Engineer: How does this nanobody sit on the bacterial antitoxin HigA?
Target: MDDLDKYHEEQMAKDPEYAAAYRALQPEYDIIDALITARAEGNLTQRELAERCGMRQSALARIESGNANPTLKTLKQLAEGMGKELRISFV
Starting design: QVQLVETGGGLVQPGGSLRLSCAASGFSISTADSGWARQVPGKGLEWVSYIPPLGLPGYQDSVKGRFTISRDNAKSTVYLQMNSLKPEDTAVYYCATKGRFRYFSGFGESWGQGTQVTVSS

In silico complex, binder last:
């Protein structure tokens, strides 16, 4: 296999437990991806954004690594700190 | 610059154990896919184990139940615990990482230099 992405896709195809666990985490992946992308595009470090939001840098780091489940209030504070709107949909 | 350094290889008897470490610098592994591949002498490179940023790890069938991949984000280190080692596990083991999320996906895969594991009586 030439690529970690290809190996991941092979596991998705052959291991139902692996696939189910990964799919159940899609909202978490989506939130983390959107947060990291928005922060990085705004040229903000974790420390800078955390300061704007009145949180510890370590708390933001745990959110971005998937080790914390942020509340809706926390997501709203992060969006405000980045100058962004938070929009959520059920699809 | 992303750098991956593998350590923990060596000579071990069949049935023995080794723990490989892959220290990452210049990069946060918390947002990356990480894996171990091995090069068996005279054969091609094959994936051994894989751990996504979130979710369950994956394993090659021949190592399931014997090898365990894990990650310590605080130390920026990926591990491979290898138990019940067999002569056929003899190989150079390489660590690899790739950013999973959109912001990091354009940086490509990074590979370490490899660490030799030899399982012999």
């Amino acid at each position: 296999m030439d690529d970690l992405d290809k190996y991941h896709e092979e596991q998705m195809a052959k291991d139902p437990e692996y696939a189910a666990a990964y799919r159940a985490l899609q909202p978490e992946y989506d939130i983390i991806d959107a947060l990291i992308t928005a922060r990085a595009e705004g040229n903000l470090t974790q420390r800078e954004l955390a300061e704007r939001c009145g949180m510890r840098q370590s708390a933001l780091a745990r959110i971005e690594s998937g080790n914390a489940n942020p509340t809706l209030k926390t997501l709203k504070q992060l969006a405000e700190g980045m100058g962004k709107e938070l929009r959520i949909s059920f699809v | 610059q992303v750098q991956l350094v593998e350590t923990g290889g060596g000579l071990v008897q069949p049935g023995g154990s080794l723990r490989l470490s892959c220290a990452a610098s210049g990069f946060s592994i918390s947002t990356a896919d990480s894996g171990w591949a091995r090069q068996v002498p005279g054969k091609g490179l094959e994936w051994v184990s894989y751990i996504p940023p979130l979710g369950l790890p994956g394993y090659q069938d021949s190592v399931k139940g014997r090898f365990t991949i894990s990650r310590d984000n605080a130390k920026s280190t990926v591990y491979l615990q290898m138990n019940s080692l067999k002569p056929e596990d003899t190989a150079v083991y390489y660590c690899a990482t790739k950013g999973r999320f959109r912001y990091f996906s354009g940086f490509g895969e990074s590979w370490g230099q490899g660490t030799q594991v030899t399982v012999s009586s």

Analyst: Every structure and binding effect here is a prediction, with nothing measured. Numbering is sequential along each chain. Binder W47 and Y50 cover target L4 and Y7, while binder P53, L54, R100 and F101 surround target Y29. Binder K98 and R102 form salt bridges with target D5 and D33, respectively. This design is our first reference.

Engineer: How do Y103->A and S105->R in CDR3 alter the interaction?

Analyst: It is predicted to be enhanced, making this mutant the reference. Binder 103 gives up target A40 and only grazes I36 and T37, while binder R102 gains target T37. Binder 105 makes no steady contact either way, though positive charge may suit this acidic target.

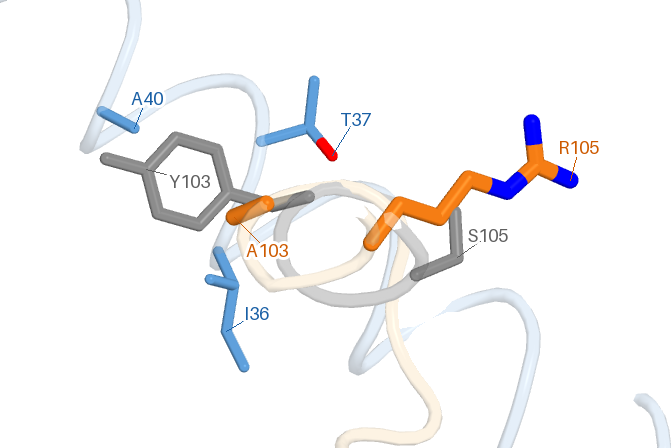
Y103->A and S105->R near target I36, T37 and A40, with old side chains gray, new ones orange and target residues blue. Dashes in these pictures mark polar contacts in a single prediction; a bond that most other predictions lack is treated as absent in the text.

Engineer: Before I order D33->T with T97->F, do they hurt binding?

Analyst: Yes, predicted binding suffers badly, with no reliable placement. Removing binder D33 should ease repulsion from target D5, but phenylalanine may be too bulky where threonine skimmed target L4.

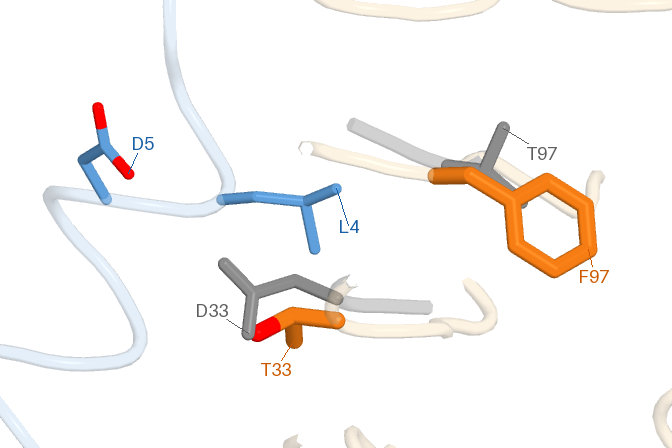
D33->T and T97->F overlaid on the reference pose, by target L4 and D5.

Engineer: Consider P52->T, G55->N and R100->Y. Do they raise, lower or preserve binding?

Analyst: They lower it sharply in the prediction, leaving the pose uncertain. Binder R100 hydrogen-bonded to target Y22 and lay against Y29. The other replacements may reshape CDR2, so the cause is unresolved.

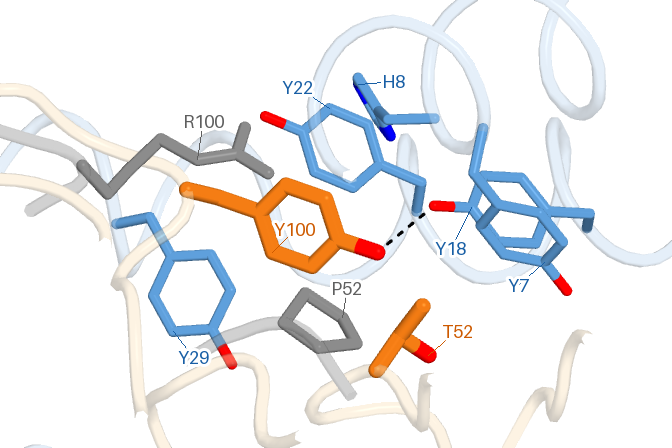
R100->Y and P52->T near target Y18, Y22 and Y29.

Engineer: What do S30->T and A96->F do to the interaction?

Analyst: It is predicted to be greatly diminished, without a dependable pose. Binder S30 touched target S65, and binder A96 brushed target L4. A ring may not fit in alanine's space.

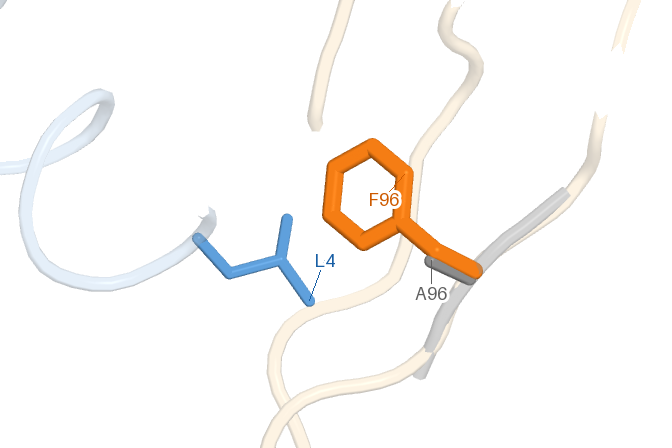
A96->F overlaid on the reference pose, beside target L4.

Engineer: Would T31->Y with K98->S hurt?

Analyst: Yes, severely, by prediction, and no convincing complex forms. Serine cannot keep binder K98's salt bridge to target D5, and tyrosine adds bulk where threonine grazed target I36 and E64.

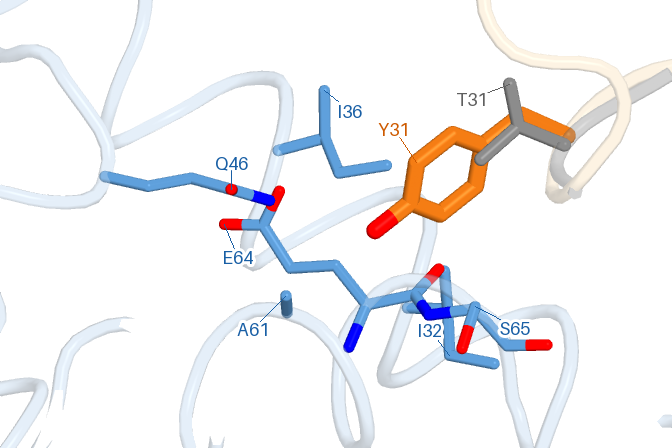
T31->Y overlaid on the reference pose, near target I36 and E64.

Engineer: Consider G58->A and F101->Y. Which way does binding go?

Analyst: Predicted binding rises, and this becomes the reference. Alanine's methyl settles against target Q11 and Y18, which glycine hardly reached. Tyrosine keeps the ring contacts with target Y29, I32, D33 and I36. Either could contribute.

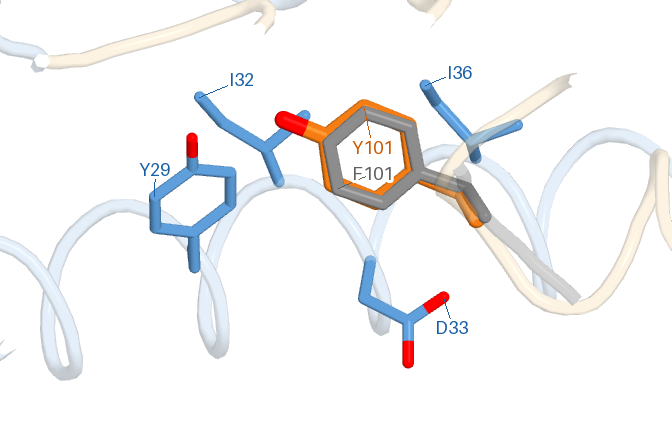
F101->Y among target Y29, I32, D33 and I36.

Engineer: How do T31->I, S34->E and L56->E alter the interaction?

Analyst: It is expected to weaken greatly, with the placement in doubt. Binder L56 covered target E17, Y18 and A21, and binder S34 skimmed target L4. Glutamates plausibly suit neither greasy contacts nor acidic neighbours.

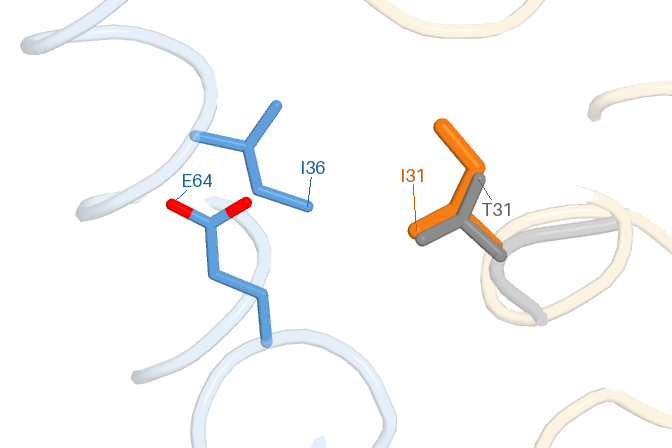
T31->I overlaid on the reference pose, near target I36 and E64.

Engineer: Before I order P53->L, A103->V and E109->R, is there a cost?

Analyst: Yes, a large predicted one. Leucine keeps target Y29, valine meets target I36, T37 and A40, and arginine pairs with target D3. However, binder E109's hydrogen bonds with target D2 and L4 vanish, as does binder R100's packing against target Y22. Those losses may outweigh the new salt bridge.

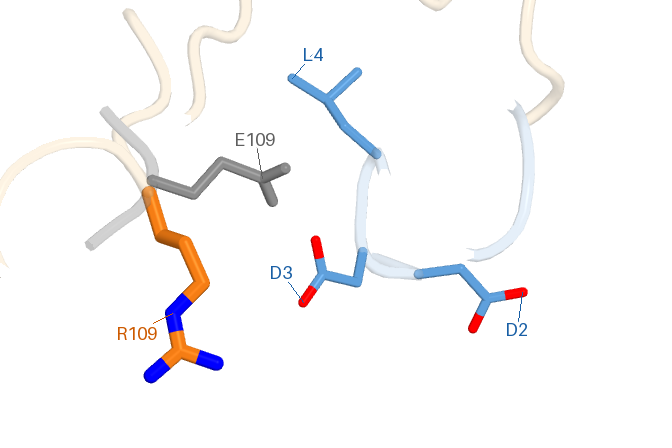
E109->R beside target D2, D3 and L4.

Engineer: Consider A58->G with F104->L. Is binding raised, lowered or preserved?

Analyst: Roughly preserved in the model, so the reference stays. Glycine loosens contact with target Q11 and Y18, leucine still covers target I36, and binder K64 gains a salt bridge to target D15.

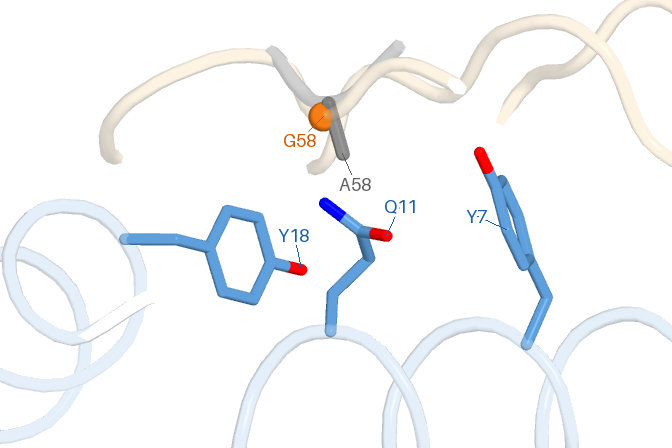
A58->G near target Y7, Q11 and Y18.

Engineer: What is the effect of Y50->N with E109->Y?

Analyst: The modelled interaction is much diminished, with no trustworthy pose. Asparagine probably cannot replace a ring spanning target L4, Y7, H8 and Y18, and binder E109's hold on the target's backbone is disturbed too.

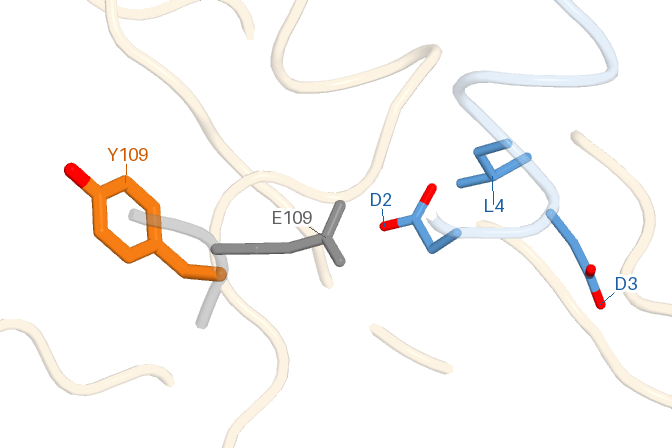
E109->Y beside target D2, D3 and L4.

Engineer: Would ordering A58->G with A103->Y cost me binding?

Analyst: No, it is predicted to be essentially neutral, and the reference stands. Glycine again eases off target Q11 and Y18, while tyrosine reaches target A40 and E41. Both positions seem tolerant, unless the effects cancel.

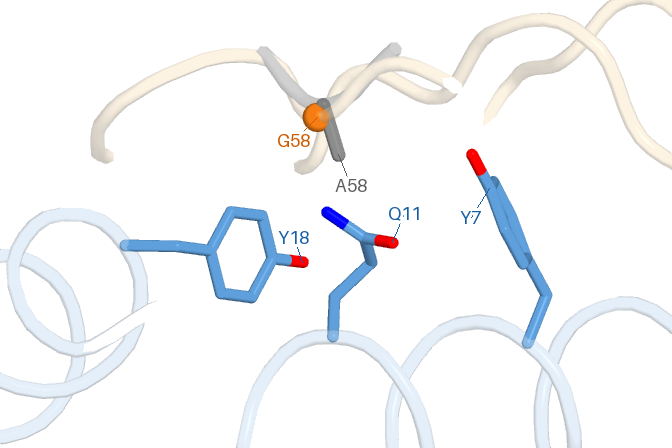
A58->G alongside target Y7, Q11 and Y18.

Engineer: Consider L54->G and G55->A. Where does binding go?

Analyst: Far lower, as computed, and the pose is unsettled. Glycine removes the side chain lying against target E28, Y29 and G66. Alanine may also constrain the CDR2 turn near target L25.

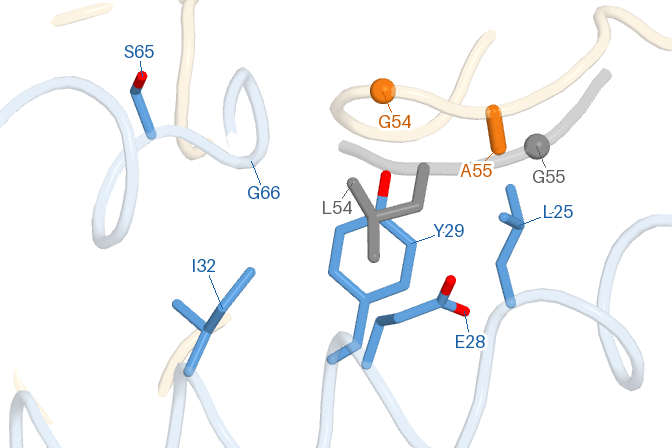
L54->G and G55->A near target L25, E28, Y29 and G66.

Engineer: How do L54->V, L56->T and Y101->H change the interaction?

Analyst: It is predicted to fall steeply, with no secure placement. All three shrink side chains covering the target's Y18, Y29 and I32 region, so lost hydrophobic contact is a plausible cause.

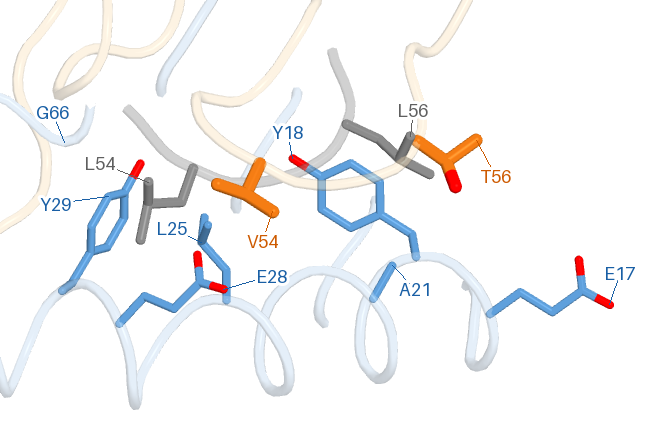
L54->V and L56->T near target Y18, A21, E28 and Y29.

Engineer: Before T97->D with E109->R goes on the order sheet, does it hurt?

Analyst: Yes, predicted binding suffers heavily, and no pose is dependable. Aspartate puts charge near target L4, and arginine displaces the glutamate bonded to that residue's backbone. Every mutant replacing binder E109 so far fares poorly, though none isolates it.

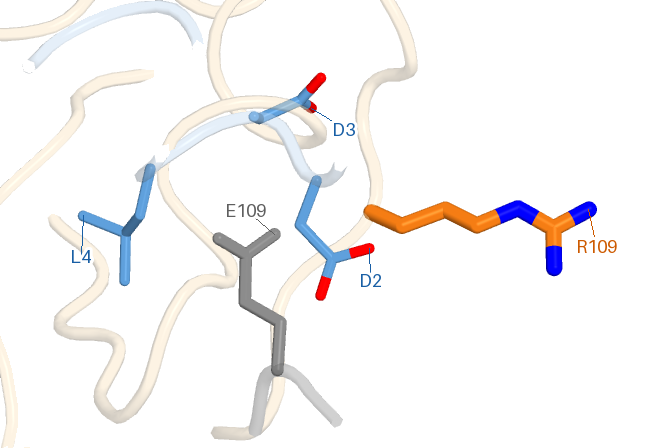
E109->R overlaid on the reference pose, by target D2, D3 and L4.

Engineer: Consider P52->D, R100->H and F104->L. Do they raise, lower or preserve binding?

Analyst: They raise predicted binding, giving a new reference. Aspartate hydrogen-bonds to target Y29, which proline only brushed. Histidine keeps target Y29 but loses Y22, which binder L56 picks up, and L104 retains target I36. Binder Y50 lets go of target H8 and Y18. The new hydrogen bond may help, but credit cannot be separated.

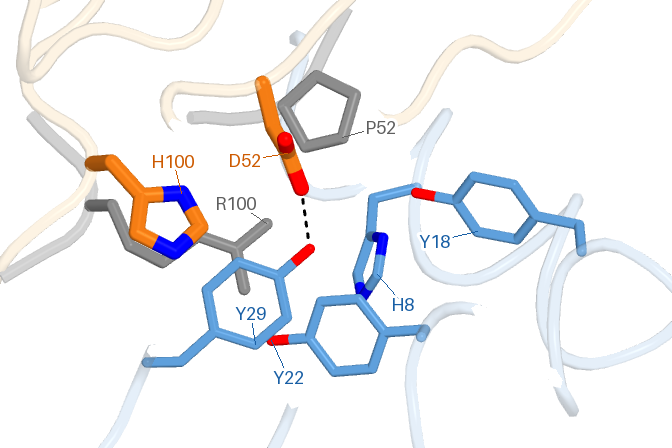
R100->H and P52->D near target Y18, Y22 and Y29.

Engineer: How do S30->P and Y59->F affect the interaction?

Analyst: It is greatly diminished in the prediction. Proline sits closer against target S65, while phenylalanine loses a faint touch on target Q11. Binder W47 loses target D2, and binder K98 its salt bridge to target D3. These small shifts don't fully explain the drop.

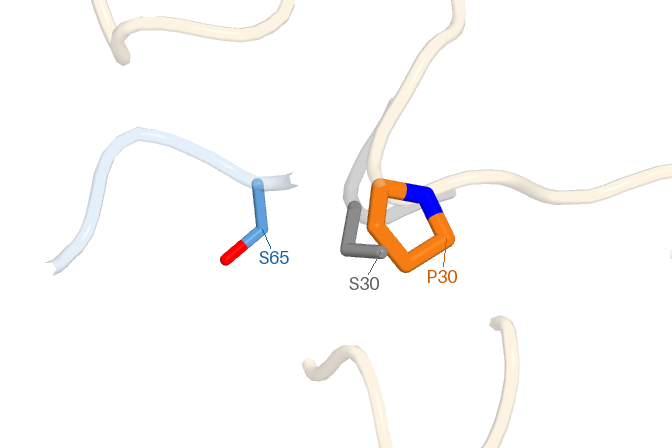
S30->P beside target S65.

Engineer: Would Y59->L with R102->D hurt?

Analyst: Yes, predicted binding suffers greatly, with no credible pose. Binder R102 paired with target D33, so aspartate probably turns attraction into repulsion. Binder Y59 only skimmed target Y7 and Q11, but could support the fold.

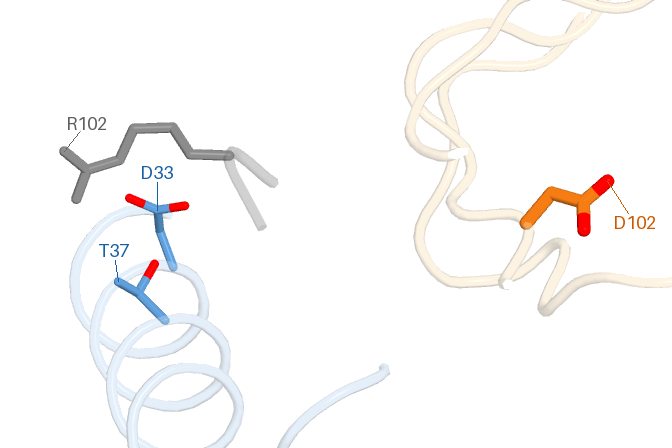
R102->D overlaid on the reference pose, near target D33 and T37.

Engineer: Consider D52->I with H100->R. What happens to binding?

Analyst: It drops far in the model, and the placement is doubtful. Isoleucine's side chain cannot hydrogen-bond to target Y29. Earlier references accommodate binder R100, so suspicion falls on isoleucine, perhaps for its branched bulk.

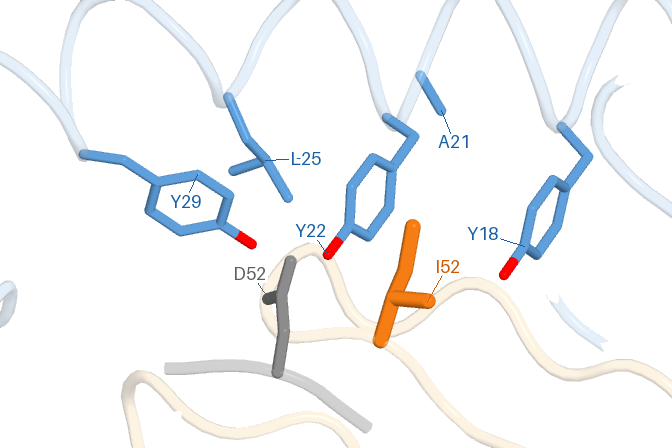
D52->I near target Y18, Y22 and Y29.

Engineer: How do D52->I and Y101->R alter the interaction?

Analyst: It is predicted to be much diminished, again without a reliable pose. Besides forfeiting the hydrogen bond to target Y29, this mutant swaps the ring against target I32 and I36 for a flexible, charged chain.

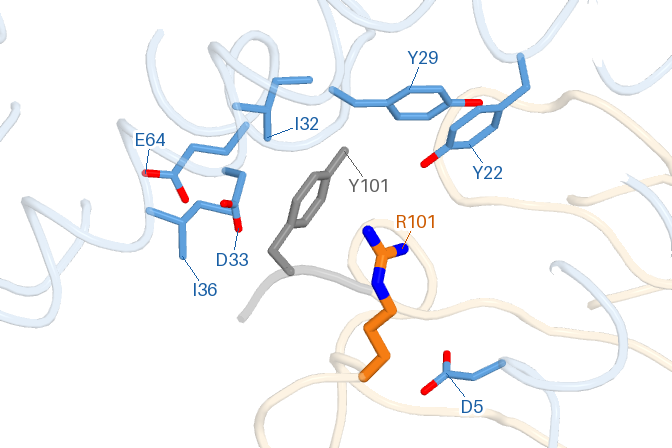
Y101->R overlaid on the reference pose, among target Y29, I32, D33 and I36.

Engineer: Which design comes out best?

Analyst: The one carrying P52->D, G58->A, R100->H, F101->Y, Y103->A, F104->L and S105->R. Its predicted binding is far better than the start's, and its modelled interface is confident.
Final design: QVQLVETGGGLVQPGGSLRLSCAASGFSISTADSGWARQVPGKGLEWVSYIDPLGLPAYQDSVKGRFTISRDNAKSTVYLQMNSLKPEDTAVYYCATKGHYRALRGFGESWGQGTQVTVSS

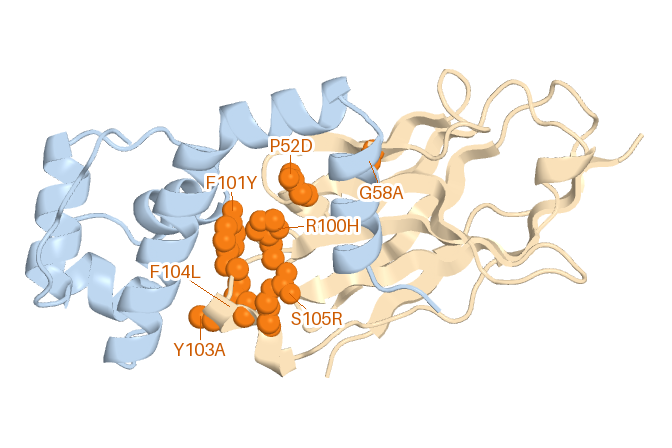
The final complex, with the target pale blue, the binder pale orange and changed side chains as orange spheres.

Engineer: So what does this target want from a binder?

Analyst: The predictions favor hydrophobic cover, with binder W47 and Y50 over target L4 and Y7, leucines at binder 54 and 56 along target Y18 to Y29, and a six-membered aromatic ring at 101 against target Y29, I32 and I36. They favor aspartate at binder 52, hydrogen-bonded to target Y29, with histidine at 100 alongside.

Positive side chains meet the target's acids: binder K98 pairs with D3 and D5, R102 with D33, and R105, in the final model, with D5. Yet binder E109 seems worth keeping for its bond to the target's backbone. Binder 58, 103 and 104 appear more forgiving.

Since the replacements come in groups, the cautions are inferences: avoid shrinking the CDR2 leucines, adding bulk at binder 31, 96 or 97, putting isoleucine at 52, or removing the positive charges at 98 and 102.